# Design review of a nanobody against CapF

The target was the bacterial capsular polysaccharide assembling protein CapF C-terminal domain-containing protein.

Target sequence: MKLTKIKCTQQDQRGSITDIIEQLEFNGATMIYSKAGSIRGNHYHKQSIQHIYVLEGKMISRSKKIDEEMVEVVVGKGDLISHDHYEAHMFEAIEDTTFLVLSAGLRTGRDYEKDTYRLKVPIAQYN

Starting nanobody, numbered sequentially along the chain: DVQLVESGGGLVQPGGSLRLSCAASESISGIRILAWYRQGPGEQRELVAVIELNGEGHYADSVKGRFTISRDNAKNMVYLLMSNLRPEDTAVYYCNRNSGDPWGQGTQVTVSS

Computed backbone of the complex, before any changes:
Amino acid sequence: MKLTKIKCTQQDQRGSITDIIEQLEFNGATMIYSKAGSIRGNHYHKQSIQHIYVLEGKMISRSKKIDEEMVEVVVGKGDLISHDHYEAHMFEAIEDTTFLVLSAGLRTGRDYEKDTYRLKVPIAQYN
Amino acid sequence: DVQLVESGGGLVQPGGSLRLSCAASESISGIRILAWYRQGPGEQRELVAVIELNGEGHYADSVKGRFTISRDNAKNMVYLLMSNLRPEDTAVYYCNRNSGDPWGQGTQVTVSS
Repeated sequence: MKLTKIKCTQQDQRGSITDIIEQLEFNGATMIYSKAGSIRGNHYHKQSIQHIYVLEGKMISRSKKIDEEMVEVVVGKGDLISHDHYEAHMFEAIEDTTFLVLSAGLRTGRDYEKDTYRLKVPIAQYN
Repeated sequence: DVQLVESGGGLVQPGGSLRLSCAASESISGIRILAWYRQGPGEQRELVAVIELNGEGHYADSVKGRFTISRDNAKNMVYLLMSNLRPEDTAVYYCNRNSGDPWGQGTQVTVSS
């Protein structure tokens, strides 16, 4: 996984502007709310890539690329996570967490669901 | 595989304090995330606190400000300092790397007047 800590790009008396992602094309955007302690994912995509921006909360992000060691990190508000093709990923919420998923590749909806490949074993068990 | 053994549970009064310990069978200096979970009577197991390799702790909202997770990599120990305990904190507490690994026996914490 690639983790970017997104920082404010402009600030003045009216408030602030934060550029999250630039010069990238997406064909799907999904807002997800995860209750504290919930687990999501444990899957990968063959054709789609994803960028996840955390709006509020904290969660454990775990991912594994083929033939690489599992990576895990705590992510929170202002963190951007990027996953590649065939990068298996999962999230475990520490507190109530809201995050935005930006997807590129297959068209959204039913096409995206067809490009979701679930692992039978939790990612955290791959050494 | 790392084996993790919980201890330090007991009976405490509301408002009391208790420190849980988690002894690892191997070095934890290479383990990026360690956590405490708990399971109350008739409840699902829930994540309580997380500690990163750098010592930064993260907490469920239900325990934030009352619980402190810490790690001692030299001693292969993880701790949970619980303060201002409430009846709803009554649970079996478990130390684990992740929810997919085998669970230990846990340590019982009972908060009762």

All structures and outcomes described here were computed, and none was measured in an experiment.

## Step 1: I to L at position 33, E to D at position 52

The binder's I33, in CDR1, lay against target I60, E72 and V73, while its E52, in CDR2, touched target V74. With leucine and aspartate there, the design ranked worse than the start. It could not be placed reliably on the target, suggesting that exact shape matters at one or both positions.

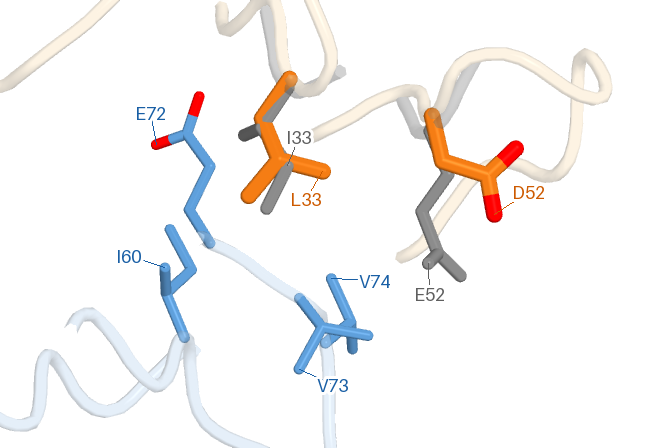
I to L at position 33 and E to D at position 52 (old side chains gray, new orange), with target I60, E72, V73 and V74 in blue. Each close-up shows one of several predicted models, with close polar atoms joined by dashes; a bond that most other predictions lack is treated as absent in the text.

## Step 2: I to V at position 33, S to G at position 99

Valine shortened the starting binder's I33, and glycine replaced S99, a CDR3 residue that grazed target I39 and E92. The pair came out far behind in the prediction. No dependable binding mode emerged; reduced hydrophobic contact or a looser CDR3 could have been responsible.

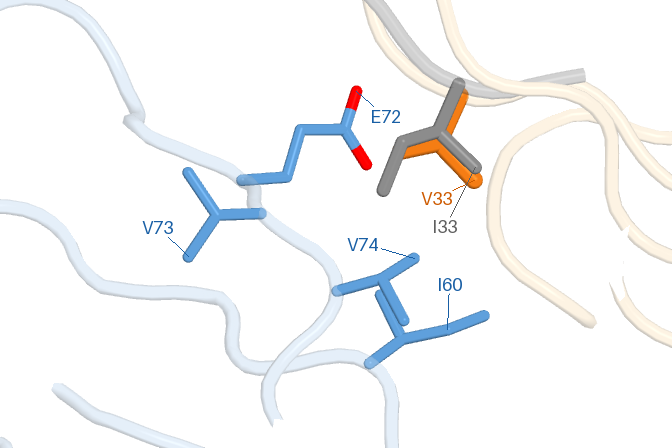
I to V at position 33, with target I60, E72, V73 and V74.

## Step 3: G to Y at position 100

G100, in the binder's CDR3, made a backbone hydrogen bond to target Q125. Tyrosine was predicted to improve binding and was carried forward. It reached target I39, M90, P122, A124 and Q125, probably covering a largely nonpolar patch that glycine left open. Binder E52 and N98 also gained hydrogen bonds to the target backbone, while I33 lost touch with target V73.

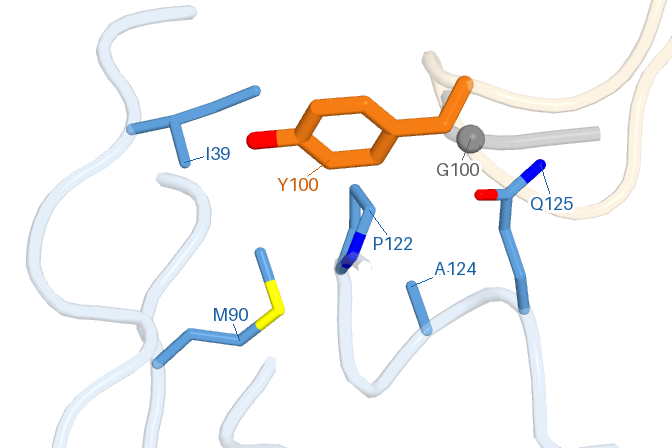
G to Y at position 100, with target I39, M90, P122, A124 and Q125.

## Step 4: R to G at position 97, Y to I at position 100

Glycine replaced CDR3's R97, whose backbone hydrogen-bonded to target R62, and isoleucine replaced the new tyrosine. This ranked worse than the best design so far. Neither position kept a steady contact, and contacts shifted elsewhere, so added flexibility, the missing ring or both may have unseated the loop.

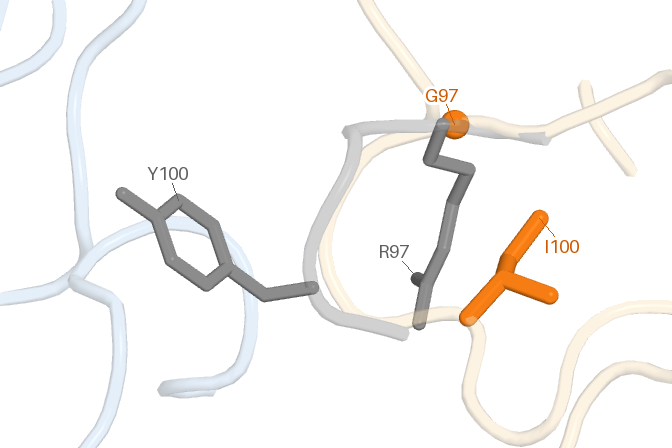
R to G at position 97 and Y to I at position 100, with the old binder laid onto the new pose.

## Step 5: N to G at position 98

The binder's N98, in CDR3, rested against target A124 and hydrogen-bonded to its backbone. Glycine was computed to be unfavorable. It only brushed target R62 and A124, and binder R32 and E52 lost hydrogen bonds too, suggesting that the asparagine helped steady the wider interface.

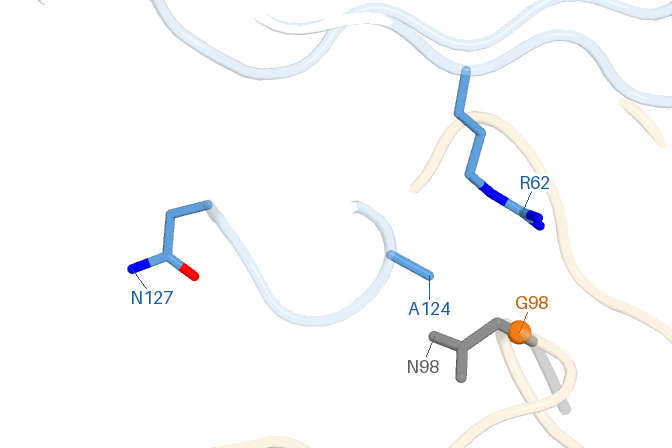
N to G at position 98, with target R62, A124 and N127.

## Step 6: R to N at position 32

In CDR1, R32 touched target E72 and hydrogen-bonded to the backbone of target M70. Asparagine came out ahead in the prediction and joined Y100 in the best design so far. It kept only the E72 contact, so the contacts did not explain the gain.

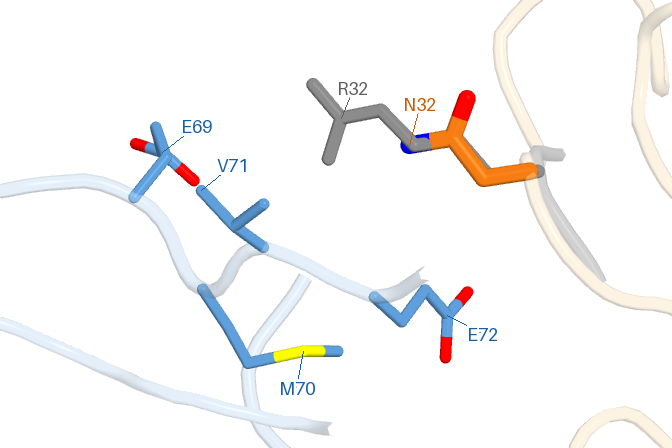
R to N at position 32, with target E69, M70, V71 and E72.

## Step 7: I to P at position 33, Y to N at position 100

Binder I33 touched target I60 and made a backbone hydrogen bond to target E72, while binder Y100 covered the patch around target M90. Proline and asparagine together were predicted to impair binding severely. The binder's placement became uncertain. Either mutation could have contributed, since proline cannot donate a backbone hydrogen bond and asparagine offers little nonpolar surface.

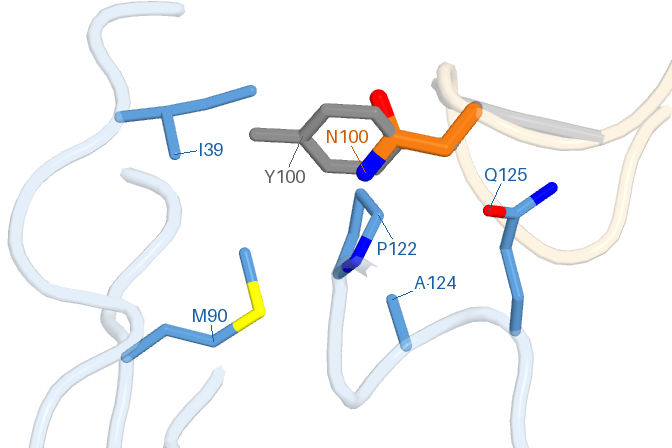
Y to N at position 100, laid onto the earlier pose, with target I39, M90 and P122.

## Step 8: G to A at position 57

G57, in CDR2, had no lasting contact with the target. The alanine variant ranked worse. Alanine made no steady contact either, leaving the result unexplained, although the loop may need a backbone shape that favors glycine.

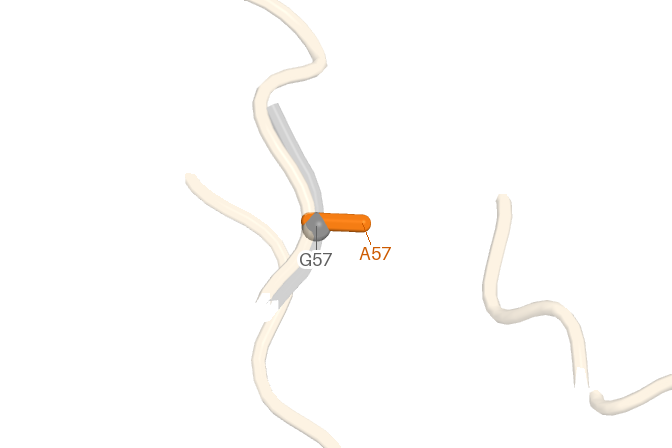
G to A at position 57 of the binder.

## Step 9: E to R at position 52, N to Y at position 98

Binder E52 and N98 hydrogen-bonded to the backbones of target V74 and A124, respectively. Arginine and tyrosine were computed to be strongly unfavorable as a pair. No convincing complex formed, perhaps because the larger side chains crowded these sites or the charge reversal was poorly tolerated.

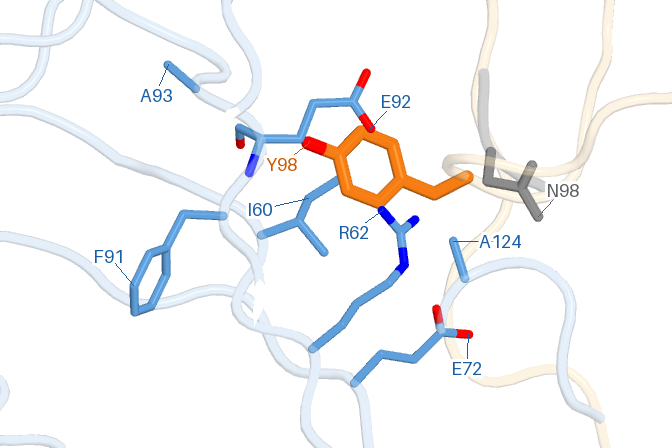
N to Y at position 98, laid onto the earlier pose, with target I60, R62, E92 and A124.

## Step 10: Y to W at position 59, R to D at position 97

CDR2's Y59 skimmed target I94 and E95, and the backbone of binder R97 bonded to target R62. With tryptophan and aspartate, the design ranked far worse. Its pose was too uncertain to show whether bulk or reversed charge was responsible.

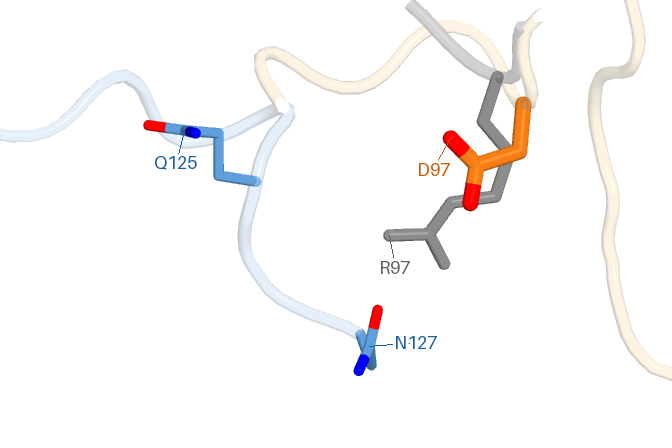
R to D at position 97, laid onto the earlier pose, with target Q125 and N127.

## Step 11: R to N at position 97, Y to F at position 100

Asparagine replaced binder R97, the partner of target R62, and phenylalanine removed the hydroxyl from Y100 on the nonpolar patch. The variant came out behind in the prediction. N97 preserved the backbone bond, but F100 met target N42, M90 and P122 while losing I39, A124 and Q125. The hydroxyl may help position the ring, though its removal was not tested alone.

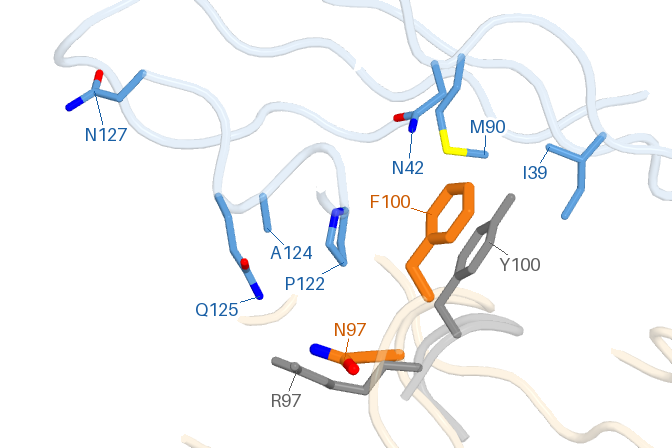
R to N at position 97 and Y to F at position 100, with target N42, M90, P122 and Q125.

## Step 12: N to H at position 32

The binder's N32 leaned on target E72. Histidine ranked about the same, and asparagine stayed. H32 made the same contact, suggesting some tolerance among polar side chains here.

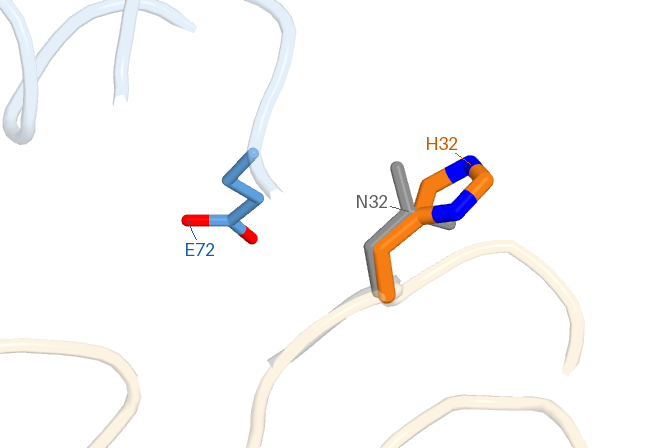
N to H at position 32, with target E72.

## Step 13: R to Q at position 97, S to Y at position 99

Binder R97 held target R62 through its backbone, while S99 hardly reached target I39 and E92. Glutamine and tyrosine were computed to be favorable together, and both were kept. Q97 retained the backbone bond, and Y99 settled against I39. The added nonpolar contact may have helped, as may removing a positive charge near R62, but the effects were not separated.

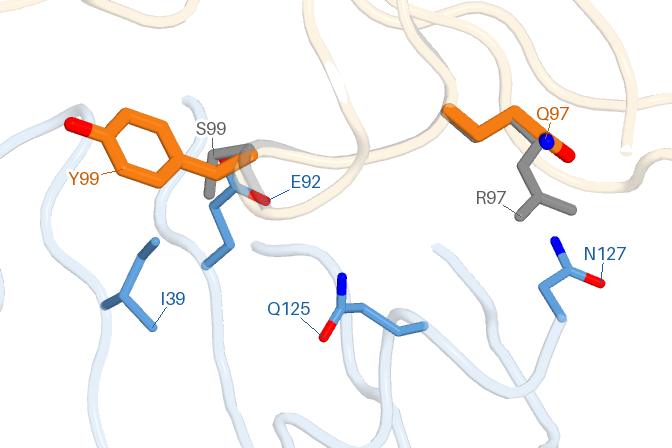
R to Q at position 97 and S to Y at position 99, with target I39, E92, Q125 and N127.

## Step 14: Y to M at position 99

In the best design so far, Y99 lay on target I39. Methionine was predicted to impair binding. It still touched I39, and binder K64 gained contact with target E95, so the contacts offered no clear reason. A rigid ring may fit better than a flexible chain.

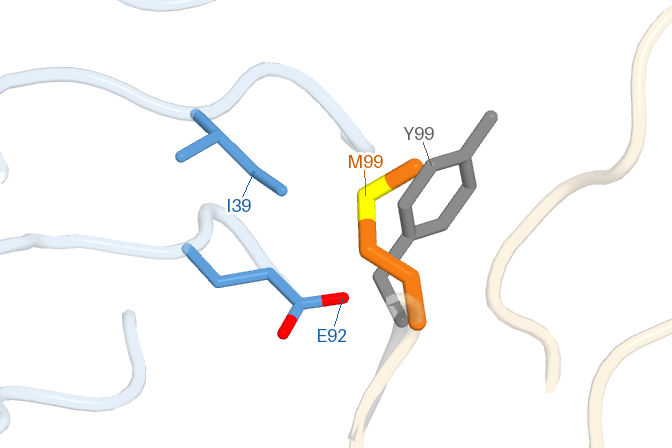
Y to M at position 99, with target I39 and E92.

## Step 15: Y to E at position 100

Binder Y100 contacted target I39, M90, P122 and Q125. Glutamate came out far behind in the prediction. It kept only P122 and added a hydrogen bond to the backbone of target I123, probably a poor exchange for aromatic coverage of a nonpolar surface.

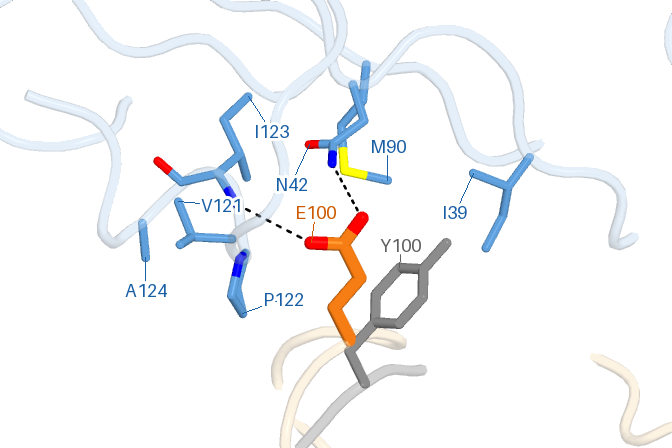
Y to E at position 100, with target I39, M90, P122 and I123.

## Step 16: N to G at position 98

Binder N98, now flanked by Q97 and Y99, still hydrogen-bonded to target A124. Glycine ranked far worse in this setting. The A124 contact vanished, Q97 lost its bond to target R62, and binder Y100 left target M90, again suggesting that asparagine braced contacts beyond its own.

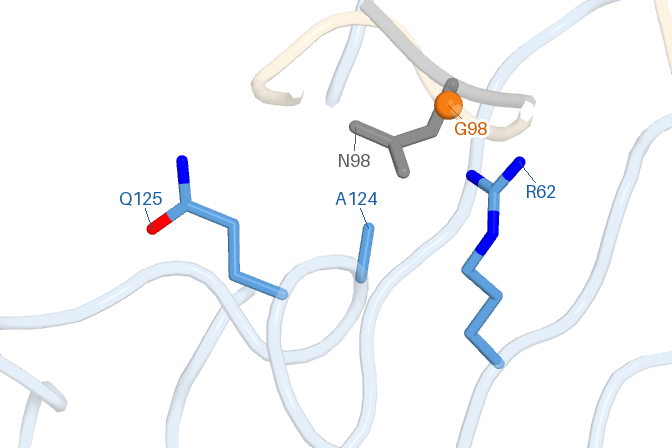
N to G at position 98, with target R62, A124 and Q125.

## The final design and what the target wants

The best design came from step 13. It combined R to N at position 32, R to Q at position 97, S to Y at position 99 and G to Y at position 100. It ranked far better than the start, with a confidently predicted interface.

Final sequence: DVQLVESGGGLVQPGGSLRLSCAASESISGINILAWYRQGPGEQRELVAVIELNGEGHYADSVKGRFTISRDNAKNMVYLLMSNLRPEDTAVYYCNQNYYDPWGQGTQVTVSS

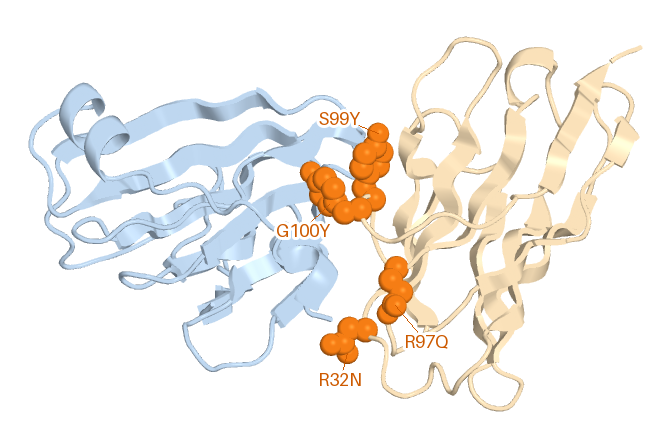
The final complex, with the target pale blue, the binder pale orange and side chains that differ from the start as orange spheres.

The predictions favored a CDR3 with tyrosine at 100 over target I39, M90 and P122, tyrosine at 99 against I39, and asparagine at 98 bonded to the backbone of target A124. Position 97 met target R62 through its backbone, with glutamine favored alongside Y99. At position 32, beside target E72, asparagine ranked above arginine and about level with histidine.

On the target's strands, binder I33, L47, V50, E52 and H58 together covered a hydrophobic surface of I60, V74 and I94. Binder Y37, H58 and K64 made polar links to target E92, K58 and E95, respectively. Of these binder residues, only I33 and E52 were varied, never alone, and every such variant ranked lower.

The predictions argued most directly against glycine at 98, glutamate or glycine at 100, methionine at 99 and alanine at 57. Charge reversals at 52 and 97 also warrant caution, though each was tested only with a second mutation.